The target is an XRE family transcriptional regulator from Bacteroidales.

Target sequence: MKLNRIRAVLEDKGISQTWLAKKLGRSFSTVNAYVCNRTQPNLTTLLEIAQLLSVDMKELITDETERTTI

Starting minibinder sequence: MSRPQVKRVGKAVMSVEYYVYYGKKARENPGDEYAKRMERDAKRMAREYLKSLSEEEIRAFVEIILEDGDKEQREAAKRFLKEVS

Computed backbone of the complex, before any changes:
């Protein structure tokens, strides 16, 4: 289930997953799992991502319509 | 660059990142069919995106790969760019 919009925000801002992984101090594998929605970051990590990407944390969460449609 | 141009460049960068990452996973784990499919898809998308980028967008793509990318990502990007030119 797609719960986060991290990929969309990275694409919109032209920010690489490699950069995000370095800034978070996490492996590319971990960040890629978030971006592909295979794993969800906890709320603390999601806030850190939002701060690094200069967006409000709610912009990283899918809305109800995204979760009920394929 | 405009917002749509930035997005196209970002997608091109991401396709190269996926190609390198999943290519390595597939070689290290020959039974990993997901990694094999992701590598094939990323290769196709990298070719399609880079072929469609303007000269300005290609310059931006190269700048990002040089600043953020590791050696393998830079080498892969070079090969794709040569291939689509």
């Amino acid at each position: 289930m797609k719960l986060n919009r991290i990929r969309a925000v990275l694409e919109d801002k032209g920010i690489s997953q490699t950069w995000l992984a370095k800034k978070l101090g996490r492996s590319f594998s971990t960040v890629n799992a978030y971006v592909c929605n295979r794993t969800q970051p906890n709320l603390t990590t999601l806030l850190e991502i939002a701060q690094l990407l200069s967006v409000d944390m709610k912009e990283l969460i899918t809305d109800e319509t995204e979760r009920t449609t394929i | 660059m405009s917002r749509p141009q930035v997005k196209r460049v970002g997608k091109a960068v991401m396709s190269v990142e996926y190609y390198v990452y999943y290519g390595k996973k597939a070689r290290e784990n020959p039974g990993d069919e997901y990694a094999k499919r992701m590598e094939r898809d990323a290769k196709r998308m990298a070719r399609e995106y880079l072929k469609s980028l303007s000269e300005e967008e290609i310059r931006a793509f190269v700048e990002i790969i040089l600043e953020d990318g590791d050696k393998e990502q830079r080498e892969a990007a070079k090969r794709f760019l040569k291939e689509v030119s």

All structures and binding effects described here are computational predictions, not measurements.

## Variant 1: M45G

Given M45G, the variant is expected to bind better than the starting design, which is the initial reference. Neither methionine nor glycine at this site in binder helix 2 makes a stable target contact, so the contacts do not explain the gain. This variant becomes the reference.

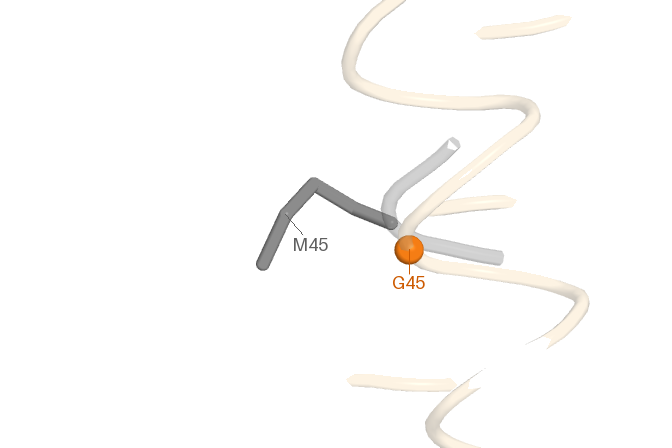
M45G, with the old side chain gray and the new orange; target residues, blue in other close-ups, are too distant to be drawn. Here and below, any dashes link polar atoms that lie close in one sampled model; the text goes by what most predictions agree on, which may be fewer bonds.

## Variant 2: M14G, E17M, Y18F

The predicted effect of M14G, E17M and Y18F is a large loss of binding. These helix 1 changes remove side-chain groups that pack against target Arg7 and hydrogen-bond to target Gln17 and Thr18. No reliable binding mode emerges, and the individual effects cannot be separated.

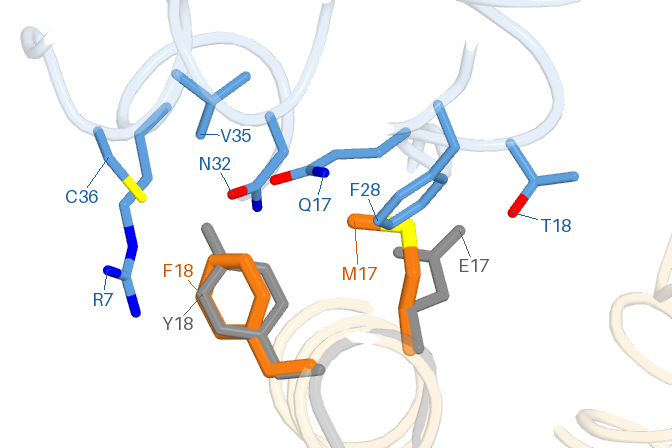
E17M and Y18F overlaid on the reference pose, near target Gln17, Thr18, Phe28 and Cys36.

## Variant 3: R79M

Following R79M, predicted binding is essentially unaltered. Neither arginine nor methionine at this helix 4 position engages the target consistently, and the change is not kept.

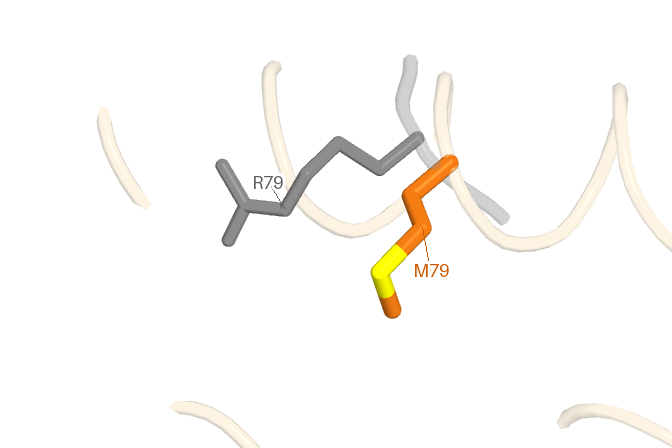
R79M, with no target residue near enough to be drawn.

## Variant 4: M14V

With M14V, modelled binding deteriorates sharply. Binder Met14 rests against target Arg7, whereas valine only grazes target Arg7, Glu11 and Gln17. Binder Lys7 also loses its packing against target Glu11. The short, branched side chain probably lacks the reach this site needs.

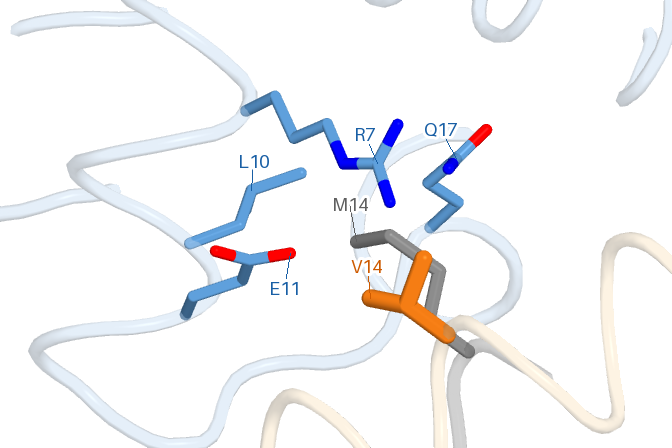
M14V beside target Arg7, Leu10, Glu11 and Gln17.

## Variant 5: K7Y, E17G, Y21E

Applied together, K7Y, E17G and Y21E are predicted to be highly detrimental to binding. In the reference, binder Lys7 forms a salt bridge with target Asp12, binder Glu17 hydrogen-bonds to target Gln17 and Thr18, and binder Tyr21 lies against target Phe28, Ser29 and Asn32. With these helix 1 side chains replaced, the binder cannot be placed reliably.

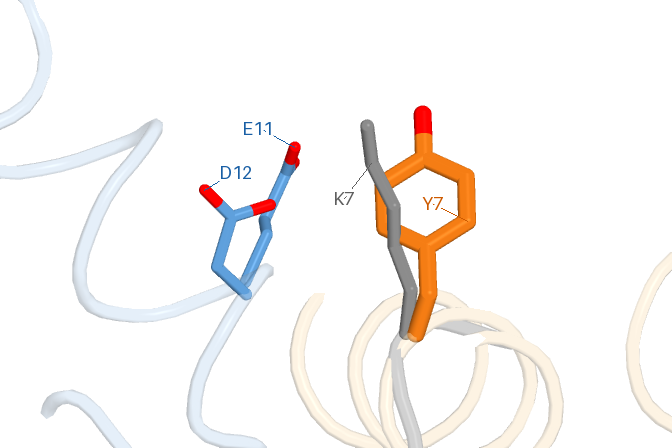
K7Y overlaid on the reference pose, near target Glu11 and Asp12.

## Variant 6: E17I

Given E17I, the variant is expected to fall far short of the reference in binding, and its placement is uncertain. Binder Glu17 packs against target Ser16, Gln17 and Phe28, and hydrogen-bonds to the target backbone at Gln17 and Thr18 and to the Thr18 side chain. An isoleucine side chain cannot accept hydrogen bonds, which likely explains the loss.

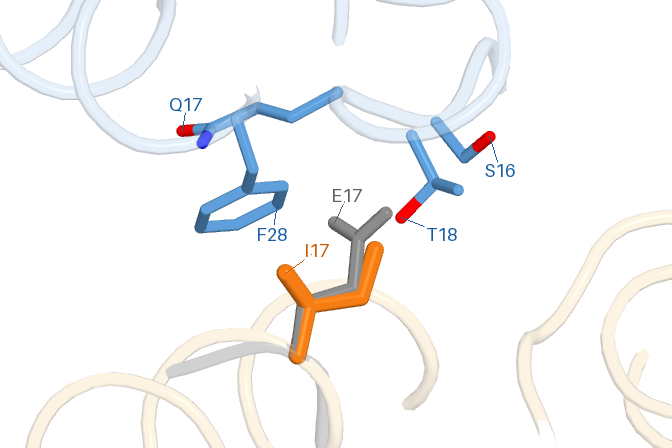
E17I overlaid on the reference pose, near target Ser16, Gln17, Thr18 and Phe28.

## Variant 7: Q73R

The computed effect of Q73R is greatly reduced target engagement. Binder Gln73, in helix 4, hydrogen-bonds to target Thr18, whereas the arginine variant has no well-defined binding mode. The longer, charged side chain may fit poorly beside this small polar partner.

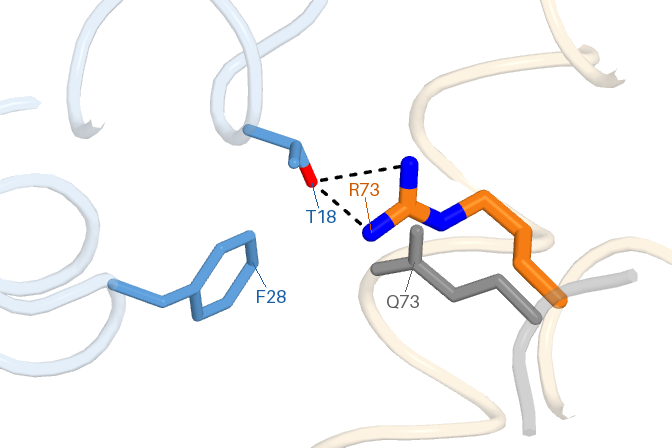
Q73R beside target Thr18 and Phe28.

## Variant 8: V6I, K7V, D68P

Following V6I, K7V and D68P, predicted binding is much weaker, with no dependable model of the complex. In the reference, binder Val6 touches target Lys13, binder Lys7 pairs with target Asp12, and binder Asp68 in helix 3 engages target Ser16, Trp19 and Lys22. Losing the salt bridge and the aspartate's hydrogen bonding could both contribute, as could backbone distortion by proline.

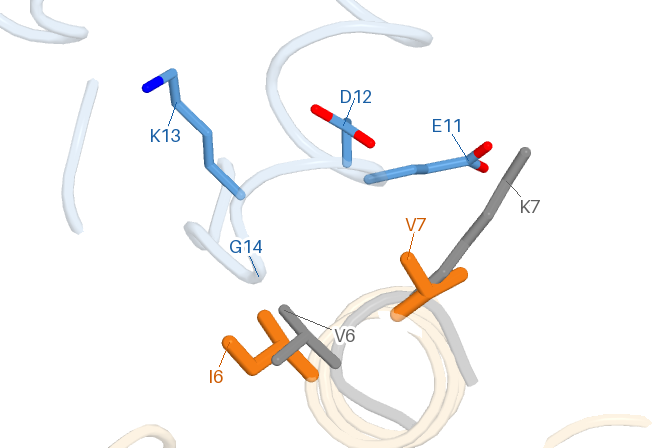
V6I and K7V beside target Glu11, Asp12, Lys13 and Gly14.

## Variant 9: E17V, Y22D, Q73R

With E17V, Y22D and Q73R, modelled binding drops steeply and the binder's position is unresolved. All three replace hydrogen-bonding residues, including binder Tyr22, which links target Asn32 and Arg38. Q73R is damaging alone, but the share of each change here is unknown.

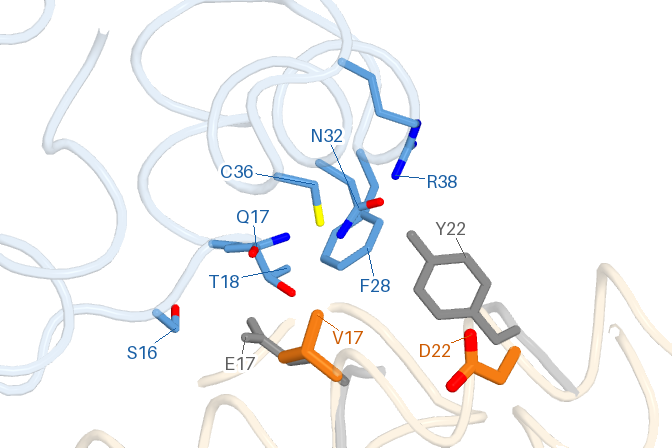
E17V and Y22D overlaid on the reference pose, near target Gln17, Thr18, Asn32 and Arg38.

## Variant 10: E17V, Y21H, I64S

Applied to this binder, E17V, Y21H and I64S are predicted to impair binding severely, leaving no credible docked arrangement. Binder Ile64 in helix 3 only brushes target Gly14 and Ser16, so the lost carboxylate at position 17, and perhaps the smaller ring at 21, are likelier causes.

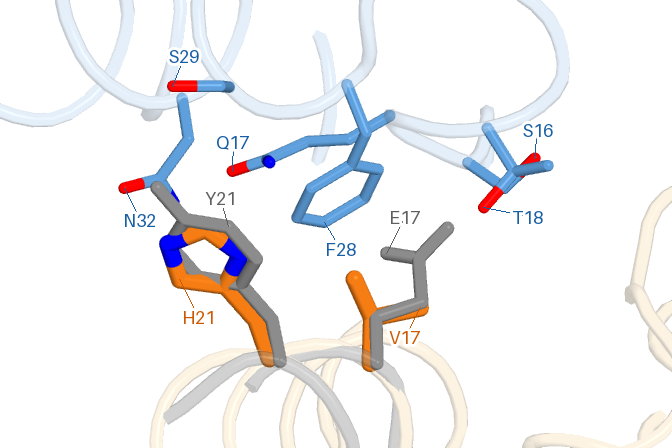
E17V and Y21H overlaid on the reference pose, near target Gln17, Thr18, Phe28 and Ser29.

## Variant 11: K11E

Given K11E, the variant is expected to bind far less well than the reference. Binder Lys11 in helix 1 lies against target Glu11. A glutamate here would bring two negative charges together, which may explain why no reliable complex is obtained.

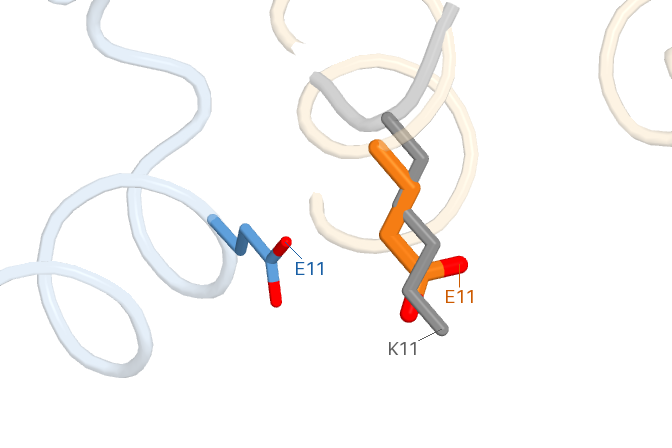
K11E beside target Glu11.

## Variant 12: Y22Q

The predicted effect of Y22Q is a large reduction in binding. Binder Tyr22 hydrogen-bonds to target Asn32 and Arg38, whereas glutamine holds no lasting contact. One helical turn away, binder Tyr18 also loses its contacts with target Gln17 and Cys36, suggesting that the long, rigid Tyr22 side chain helps seat this stretch of helix 1.

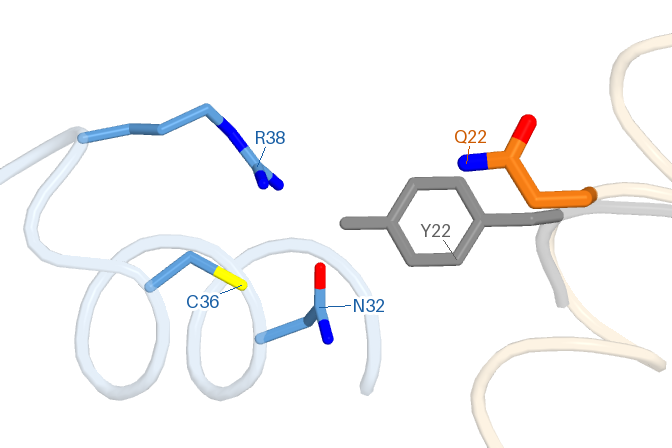
Y22Q beside target Asn32, Cys36 and Arg38.

## Variant 13: M14E, Y18N, Y21F

Following M14E, Y18N and Y21F, predicted binding is greatly enhanced. Binder Glu14 keeps the packing against target Arg7 and adds a salt bridge to it, but sits near the like-charged target Glu11. Binder Asn18 gives up tyrosine's packing against target Gln17 and Cys36, and hydrogen-bonds to target Asn32 as well as Gln17. Binder Phe21 still covers target Phe28, Ser29 and Asn32, without the hydrogen bond to Ser29.

Elsewhere, binder Glu17 gains a hydrogen bond to target Gln17 and binder Tyr34 meets target Arg38, while binder Lys7 no longer packs against target Glu11. No single change can be credited, and all three enter the new reference.

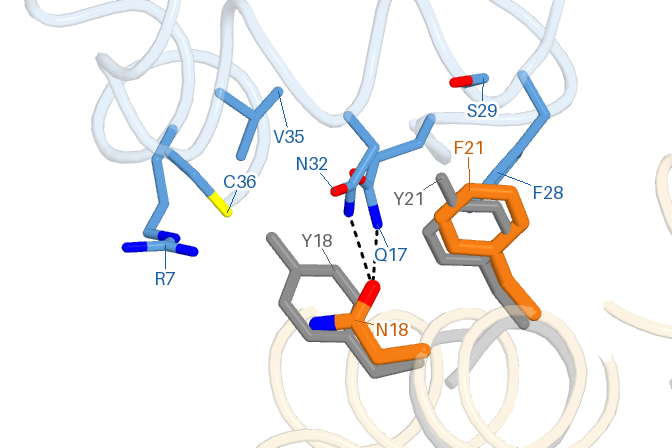
Y18N and Y21F beside target Gln17, Phe28, Ser29, Asn32 and Cys36.

## Variant 14: F21N, Y22V, D68I

With F21N, Y22V and D68I, modelled binding falls far below the new reference, and the docking is uncertain. The binder loses the rings facing target Phe28, Asn32 and Arg38, along with the carboxylate bonded to target Ser16. Any of these losses could matter.

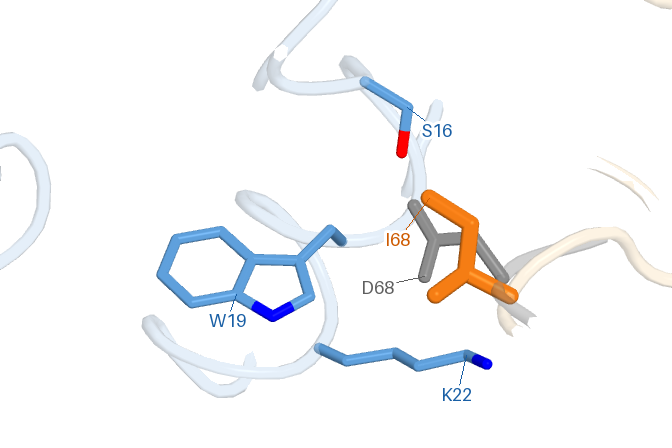
D68I overlaid on the reference pose, near target Ser16, Trp19 and Lys22.

## Variant 15: E14M

Applied to the reference, E14M is predicted to benefit binding. The restored methionine trades the salt bridge for broad packing against target Arg7, Leu10, Glu11, Gln17 and Val35. Binder Lys7 and Lys11 gain salt bridges to target Asp12 and Glu11, respectively, and binder Val13 now contacts target Ser16. Better packing and relief of charge repulsion probably outweigh the lost ion pair. This variant becomes the reference.

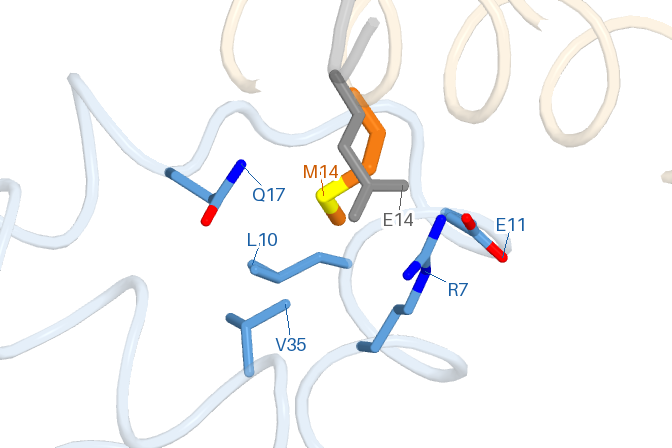
E14M beside target Arg7, Leu10, Glu11, Gln17 and Val35.

## Variant 16: G10H

Given G10H, the variant is expected to fall short of the reference in binding. Binder Gly10 in helix 1 only skims target Glu11 and Gly14. Histidine packs against both, as well as target Leu10 and Ile15, and hydrogen-bonds to the Ile15 backbone. Binder Lys7 regains packing against target Glu11, but binder Val6, Lys11 and Val13 lose theirs against target Lys13, Glu11 and Ser16. The added bulk may displace these neighbours.

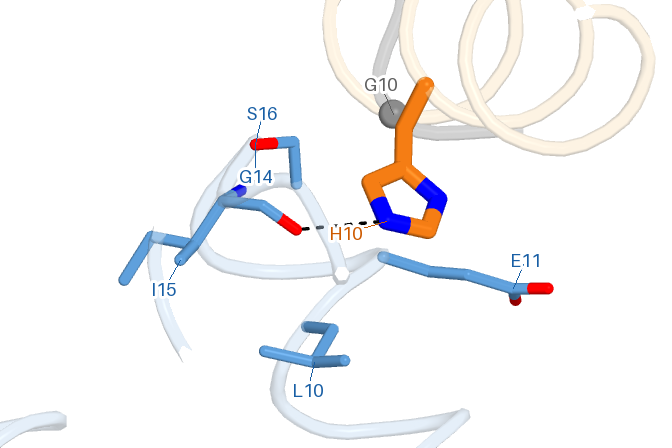
G10H beside target Leu10, Glu11, Gly14 and Ile15.

## Variant 17: E17Y

The computed effect of E17Y is a severe loss of binding, with no trustworthy placement of the binder. Although tyrosine can hydrogen-bond, its bulky phenol probably cannot reproduce the carboxylate's network with target Gln17 and Thr18.

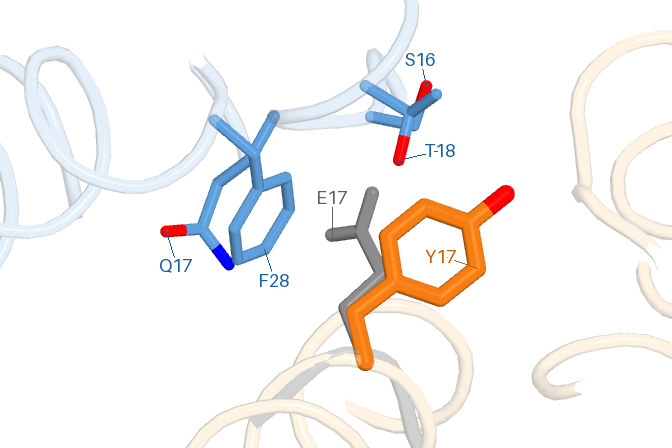
E17Y overlaid on the reference pose, near target Ser16, Gln17, Thr18 and Phe28.

## Final design

The best design is variant 15, which differs from the start by Y18N, Y21F and M45G. It is predicted to bind far better than the starting design, through a confidently modelled interface.

Final sequence: MSRPQVKRVGKAVMSVENYVFYGKKARENPGDEYAKRMERDAKRGAREYLKSLSEEEIRAFVEIILEDGDKEQREAAKRFLKEVS

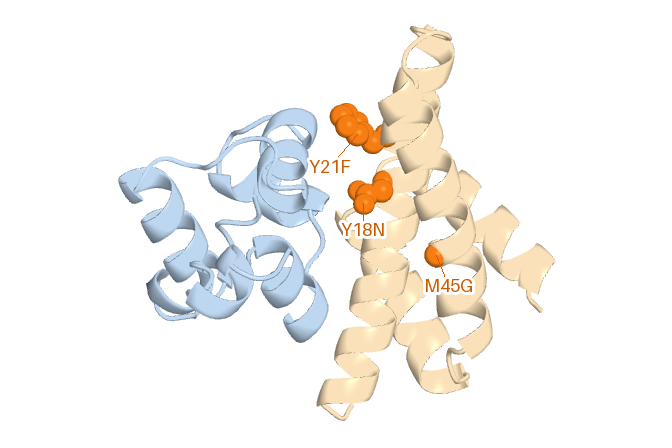
The final complex, with the target pale blue, the binder pale orange and side chains that differ from the start as orange spheres.

## What the predictions favor

The predictions favor an interface carried by binder helix 1, centred on Glu17 bonding to target Gln17 and Thr18. Lysines at binder positions 7 and 11 complement target Asp12 and Glu11, and a long, flexible methionine at 14 spans the patch around target Arg7. Binder Asn18 and Phe21 are favored as a pair, offering hydrogen bonds to target Gln17 and Asn32 and a ring against target Phe28. Binder Tyr22 reaches target Asn32 and Arg38.

From the other helices, binder Gln73 supplies a neutral partner for target Thr18. Binder Tyr34 and Asp68 add hydrogen bonds to target Arg38 and Ser16, respectively, though neither is tested alone.

The predictions disfavor replacing binder Glu17, shortening the side chain at 22, or introducing valine at 14, a negative charge at 11, arginine at 73 or a bulky histidine at 10.